User: A tryptophan in a loop of the target, a bacterial HTH arsR-type domain-containing protein, sits beside a largely hydrophobic helical surface. What does a minibinder need to fit this site?

Target sequence: MKEFLRVMKALSDPTRVKILKILERRSMCVCELQTALGSAQSTTSKHLKILEDAGLAASHKDGLWVNYTLADGRQSAYAASILGNLRHWLNDEGEIGDLLEDIERIDRYEILNKN

Starting binder: SRASRIASTKRTAQTLIEKAQANTKLVREGKLKSKERKRVAEELAPEFHSVFKRVVAINDSSAVLALLRLFSAFAELLDAIEEADAAGQGDDDD

Folding the sequences together gives this model.
Amino acid sequence: MKEFLRVMKALSDPTRVKILKILERRSMCVCELQTALGSAQSTTSKHLKILEDAGLAASHKDGLWVNYTLADGRQSAYAASILGNLRHWLNDEGEIGDLLEDIERIDRYEILNKN
Amino acid sequence: SRASRIASTKRTAQTLIEKAQANTKLVREGKLKSKERKRVAEELAPEFHSVFKRVVAINDSSAVLALLRLFSAFAELLDAIEEADAAGQGDDDD
């Protein structure tokens, strides 16, 4: 039951659902997610921590970058069920389609060069 | 029928949303003691899990949206309980 509540709480925020749909499409660092969502770095990092604690997202170090992906579903049956069904969810919602189109142009190295 | 299952699932989700919201109000008004707050969460969670499984089986966008609204209402309840626990409201007695 504790595992279920953790997953439910992670999915309670529309932004975290958007993050999961993005990560289903491609690996992202915090700056890329921040850019995609139009949110502050601290807010984005908090969302990622919540998703990671729920077993829905994972982080991996790649040189100087920390990349986020969908987790592997091993933390709980509830996390596995979400991750297994995510690709079928909300694909007919226009906001999700627009978001997934926008992220195709996001590049961490371009973000760094402009800051 | 599929349409009937969708409507029934959404109706169940709405009932649970209303239960969660009613309990959130009671928690924030200081009307539930620590044991009562714990019991509410433990009793509602299996019902939410049942709705979750039904929505997964149906795989319809309107049922998914209803499930997400239910998750939001339940998260608000859990946040209210956590805030009350941190404030030491309604300390346990023997």

Advisor: Comparing each variant with the current lead, initially the starting binder, shows which side chains suit it. All structures and effects here are computed, not measured.

User: The binder's Glu82, on helix 3, forms a salt bridge with the target's Lys9. What does glutamate 82 to glutamine do?

Advisor: Predicted binding stays about the same. Gln82 only grazes Lys9, while the binder's Leu78 now rests against that lysine, perhaps offsetting the lost charge pair.

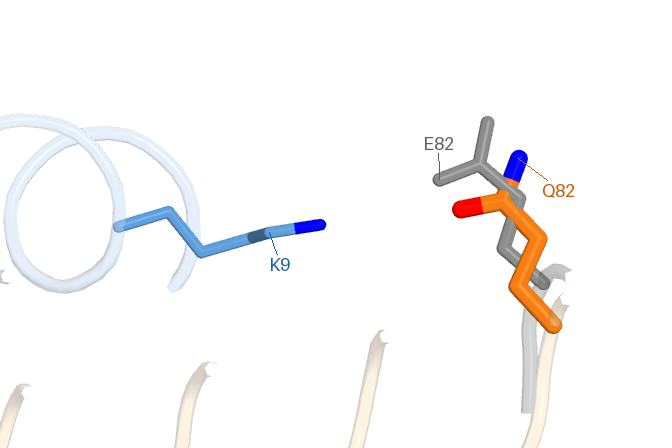
Glutamate 82 to glutamine, with the old side chain in gray, the new one in orange and the target's Lys9 in blue. In every panel, a dashed line is a polar contact in that particular model; only those that persist from model to model count as bonds in the text.

User: On the same helix, Leu68 touches the target's Val17. How about leucine 68 to methionine?

Advisor: It makes little difference to predicted binding. Met68 lies against the target's Trp89 instead, apparently trading one hydrophobic contact for another.

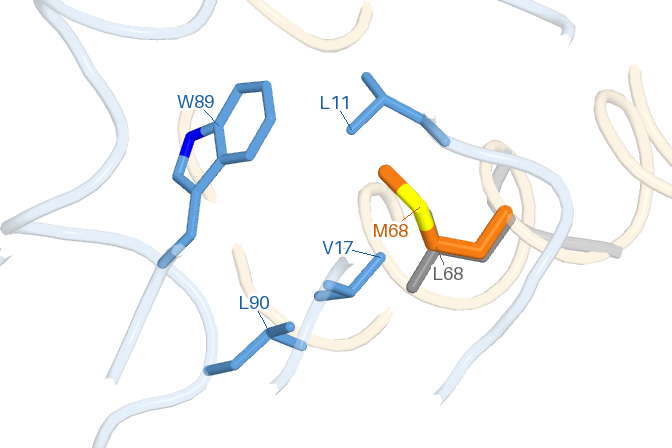
Leucine 68 to methionine, with the target's Leu11, Val17, Trp89 and Leu90.

User: Ser61, early in binder helix 3, hydrogen-bonds to the target's Asp92. What about serine 61 to arginine?

Advisor: Binding is predicted to hold steady. Arg61 forms a salt bridge with the target's Glu93, and the binder's Leu68 reaches the target's Leu90. These gains may only balance the lost hydrogen bond.

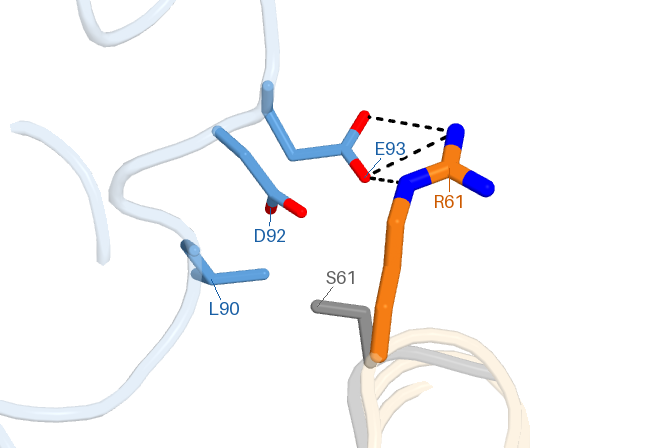
Serine 61 to arginine, with the target's Leu90, Asp92 and Glu93.

User: Ser72, on binder helix 3, just brushes the target's Ser12. How does serine 72 to histidine fare?

Advisor: Its predicted binding is level with the current lead's. His72 hydrogen-bonds to the backbone of Ser12, but that bond may be worth little more than the bonds to water it replaces.

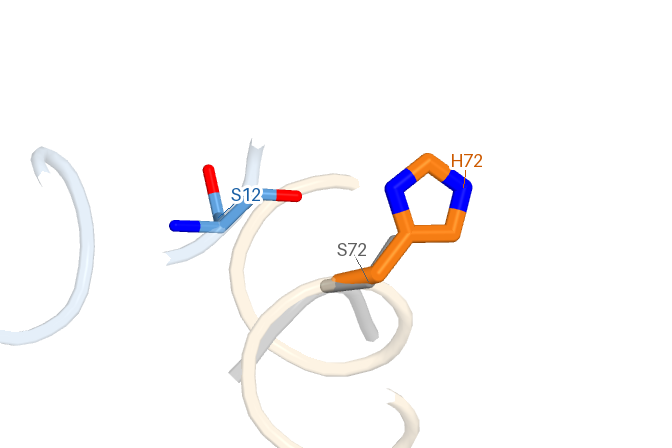
Serine 72 to histidine, beside the target's Ser12.

User: Its neighbor Phe71 sits against the target's Met8, Leu11 and Ser12. What happens with phenylalanine 71 to arginine?

Advisor: This is predicted to impair binding severely. The binder can no longer be placed reliably, so the new contacts are unknown. A flexible, charged side chain is probably a poor replacement for an aromatic ring on this mostly nonpolar patch.

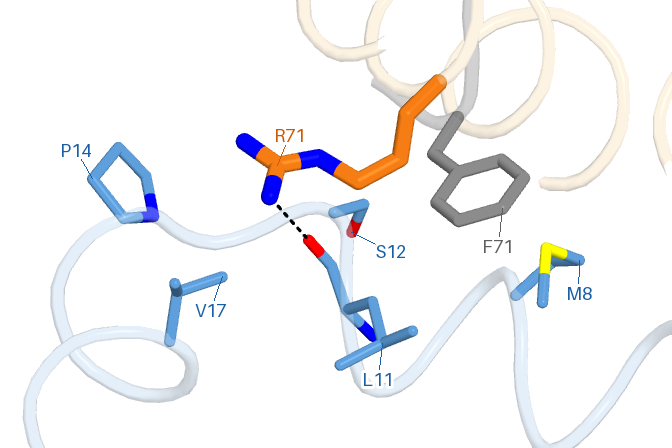
Phenylalanine 71 to arginine, with the target's Met8, Leu11, Ser12, Pro14 and Val17.

User: Back at the binder's Ser72, with its faint contact to the target's Ser12, what of serine 72 to aspartate?

Advisor: No real change in binding is predicted. Asp72 hardly reaches Ser12 either, so its charge probably stays in water.

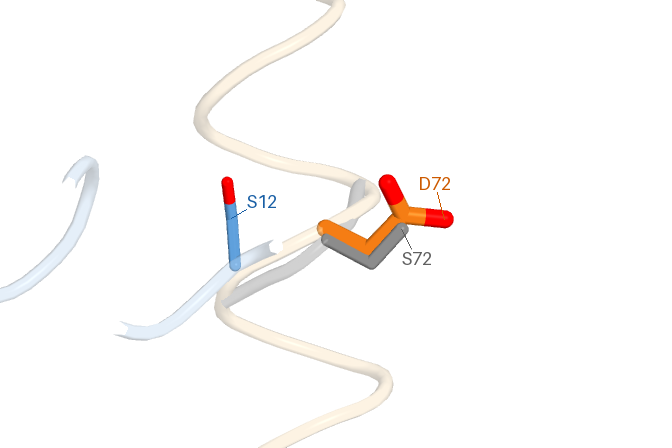
Serine 72 to aspartate, beside the target's Ser12.

User: His49, on binder helix 2, lies against the target's Phe4 and Tyr78. What does histidine 49 to tryptophan give?

Advisor: Predicted binding is much as before. Trp49 meets the same aromatic residues, so the larger ring seems to add nothing useful.

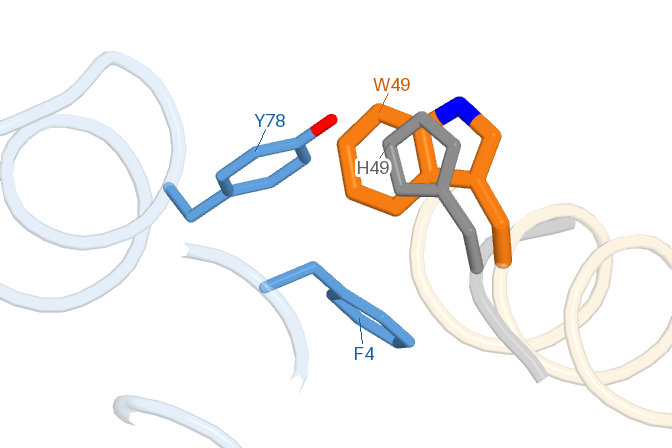
Histidine 49 to tryptophan, with the target's Phe4 and Tyr78.

User: Thr15, on binder helix 1, has no lasting contact with the target. And threonine 15 to serine?

Advisor: The substitution is predicted to be neutral, as fits a serine that also stays clear of the target. The starting binder is still the current lead.

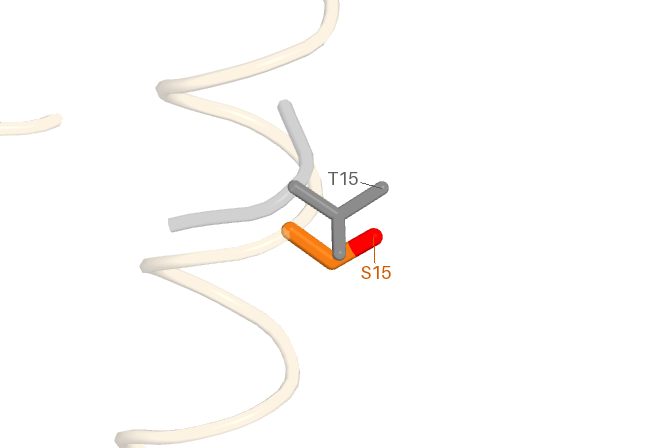
Threonine 15 to serine, with no target residue near enough to show.

User: Returning to the binder's Ser61 and its hydrogen bond to the target's Asp92, what about serine 61 to aspartate?

Advisor: It is predicted to improve binding greatly, and this variant becomes the current lead. Asp61 nestles against the target's Leu90 and hydrogen-bonds to its backbone, while the binder's Phe71 gains contact with the target's Phe4. A short carboxylate is a good acceptor for a backbone NH, which may anchor the target's loop in a way serine and arginine do not. That apparently outweighs the like charge of the target's Glu93 nearby.

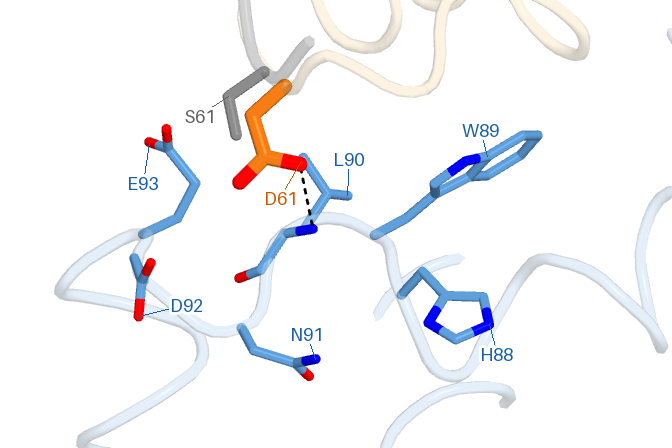
Serine 61 to aspartate, with the target's His88 through Glu93.

User: Asn59, in the binder's loop between helices 2 and 3, hydrogen-bonds to the target's Trp89. How does asparagine 59 to glycine do?

Advisor: The substitution is predicted to improve binding, and it joins Asp61 in the current lead. Gly59 scarcely meets Trp89, so the contacts do not explain the gain. Glycine's backbone freedom might let the loop turn with less strain.

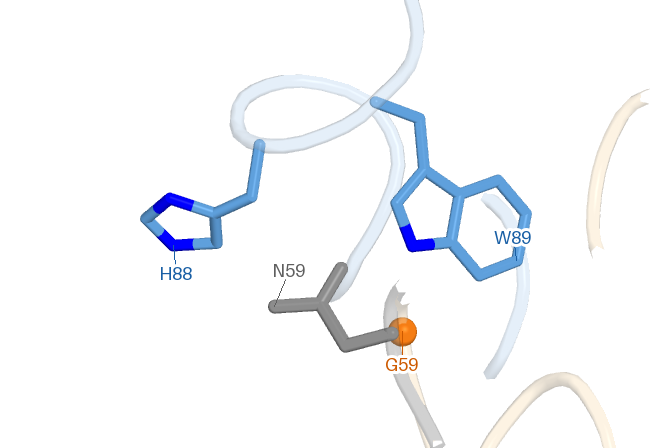
Asparagine 59 to glycine, with the target's His88 and Trp89.

User: The binder's Ser72 still skims the target's Ser12. What does serine 72 to leucine do?

Advisor: Leucine is predicted to impair binding sharply, so serine stays. Leu72 also makes only glancing contact with Ser12, and the binder's Leu78 loses the contact it has with the target's Lys9 in the current lead. Since histidine and aspartate are tolerated, the position may prefer polar side chains, though those variants have a different background and the contacts hardly explain so large a drop.

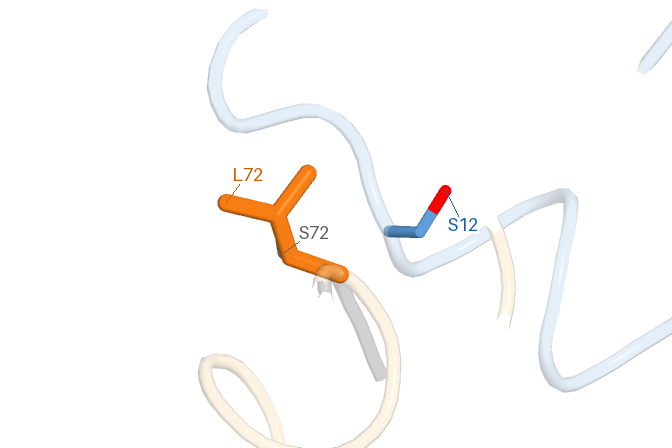
Serine 72 to leucine, beside the target's Ser12.

User: In the current lead, Phe48 on helix 2 presses against the target's Phe4. What about phenylalanine 48 to valine?

Advisor: This variant is predicted to improve binding and takes over as the current lead. Val48 keeps the contact with Phe4, while the binder's Phe74 parts from the target's Leu5. No new contact accounts for the gain, but a smaller side chain may let the helices settle more comfortably.

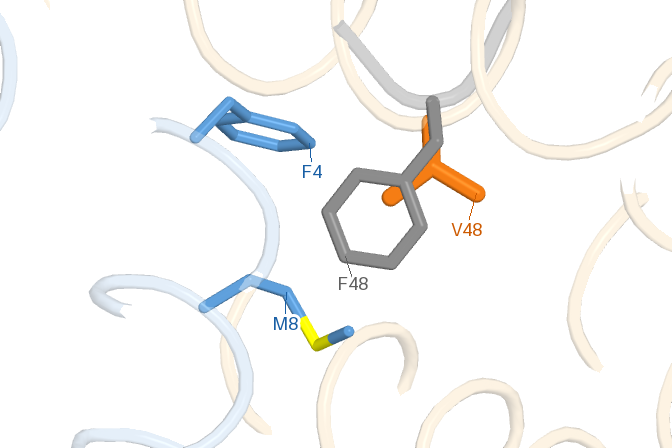
Phenylalanine 48 to valine, with the target's Phe4 and Met8.

User: Further along binder helix 2, Val55 lightly touches the target's Trp89. What comes of valine 55 to serine?

Advisor: Predicted binding is essentially unchanged, and valine is retained. Ser55 has no consistent target contact, suggesting that the original touch matters little.

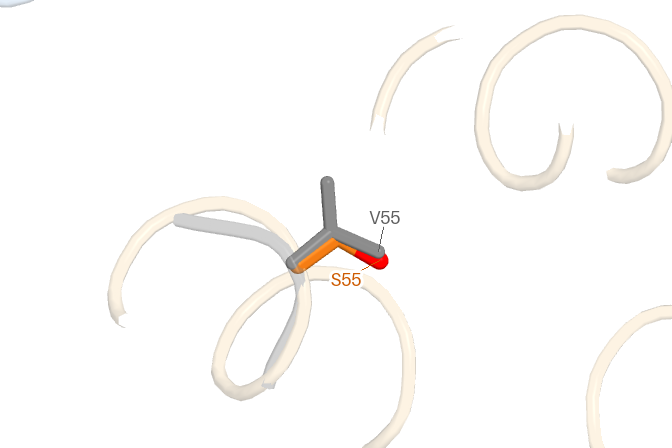
Valine 55 to serine, with no target residue close enough to draw.

User: The binder's Leu68 still rests on the target's Val17. How about leucine 68 to phenylalanine?

Advisor: The variant is predicted to bind about as well as the current lead and is not carried forward. Phe68 reaches the target's Leu11, Val17, Trp89 and Leu90. Together with the methionine result, this suggests that leucine already supplies enough hydrophobic bulk.

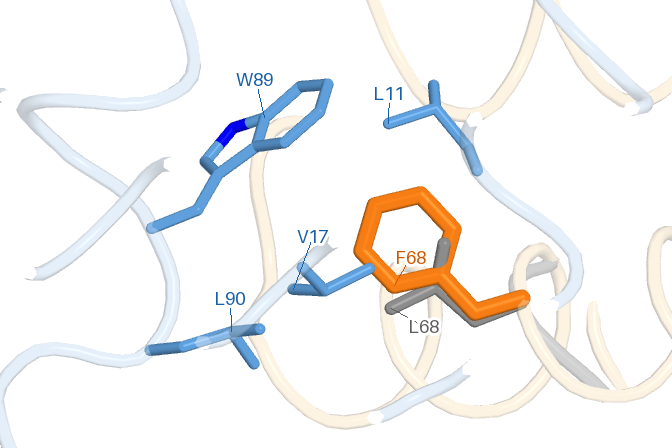
Leucine 68 to phenylalanine, with the target's Leu11, Val17, Trp89 and Leu90.

User: The binder's His49 now contacts the target's Met1, Phe4 and Tyr78, and hydrogen-bonds to that tyrosine. What does histidine 49 to glutamate do?

Advisor: Little shifts in predicted binding, so histidine remains. Glu49 keeps Phe4, Tyr78 and the hydrogen bond but loses Met1. The binder's Pro46 picks up Met1, and its Phe52 meets the target's Ser81, which may compensate.

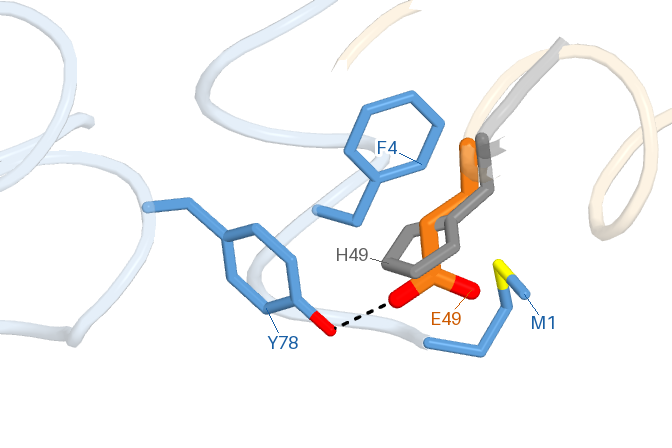
Histidine 49 to glutamate, with the target's Met1, Phe4 and Tyr78.

User: Glu36, on binder helix 2, makes no persistent target contact. And glutamate 36 to glutamine?

Advisor: Binding is predicted to be about the same, and the current lead stands. Gln36 is likewise off the interface, where the charge probably counts for little.

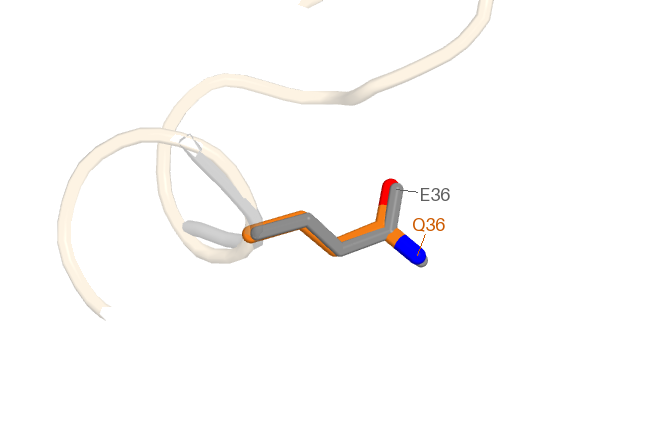
Glutamate 36 to glutamine, with no target residue within drawing range.

User: Which design is best overall?

Advisor: The best combines serine 61 to aspartate, asparagine 59 to glycine and phenylalanine 48 to valine. Together they are predicted to improve binding greatly over the start, and the interface is modelled with confidence.

Its sequence: SRASRIASTKRTAQTLIEKAQANTKLVREGKLKSKERKRVAEELAPEVHSVFKRVVAIGDDSAVLALLRLFSAFAELLDAIEEADAAGQGDDDD

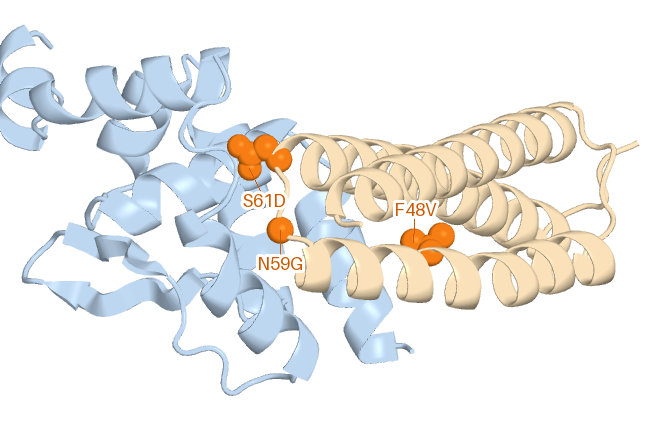
The whole final complex, with the target in pale blue, the binder in pale orange and the side chains that differ from the start as orange spheres.

User: So what does this target want from a binder?

Advisor: The predictions favor a mostly hydrophobic face built from helices 2 and 3. On helix 2, the binder's Ala45, Val48, His49 and Phe52 together cover the target's Met1, Phe4, Tyr78 and Ile82, with compact valine preferred to phenylalanine at 48. On helix 3, aromatic Phe71 spans the target's Phe4, Met8, Leu11 and Ser12, while the binder's Leu68, Phe74 and Leu78 meet the target's Val17, Met8 and Lys9, respectively.

The target's loop residues Trp89 and Leu90 are covered by the binder's Val56, Val64 and Leu65. Here the predictions favor aspartate at binder position 61, bonded to the backbone of Leu90, and glycine at 59.

Binder position 49 tolerates histidine, tryptophan or glutamate, and 68 accepts several large hydrophobic side chains, so extra contacts alone do not ensure better predicted binding. The substitutions to avoid are arginine in place of the ring at 71 and leucine at 72, where the polar alternatives are tolerated.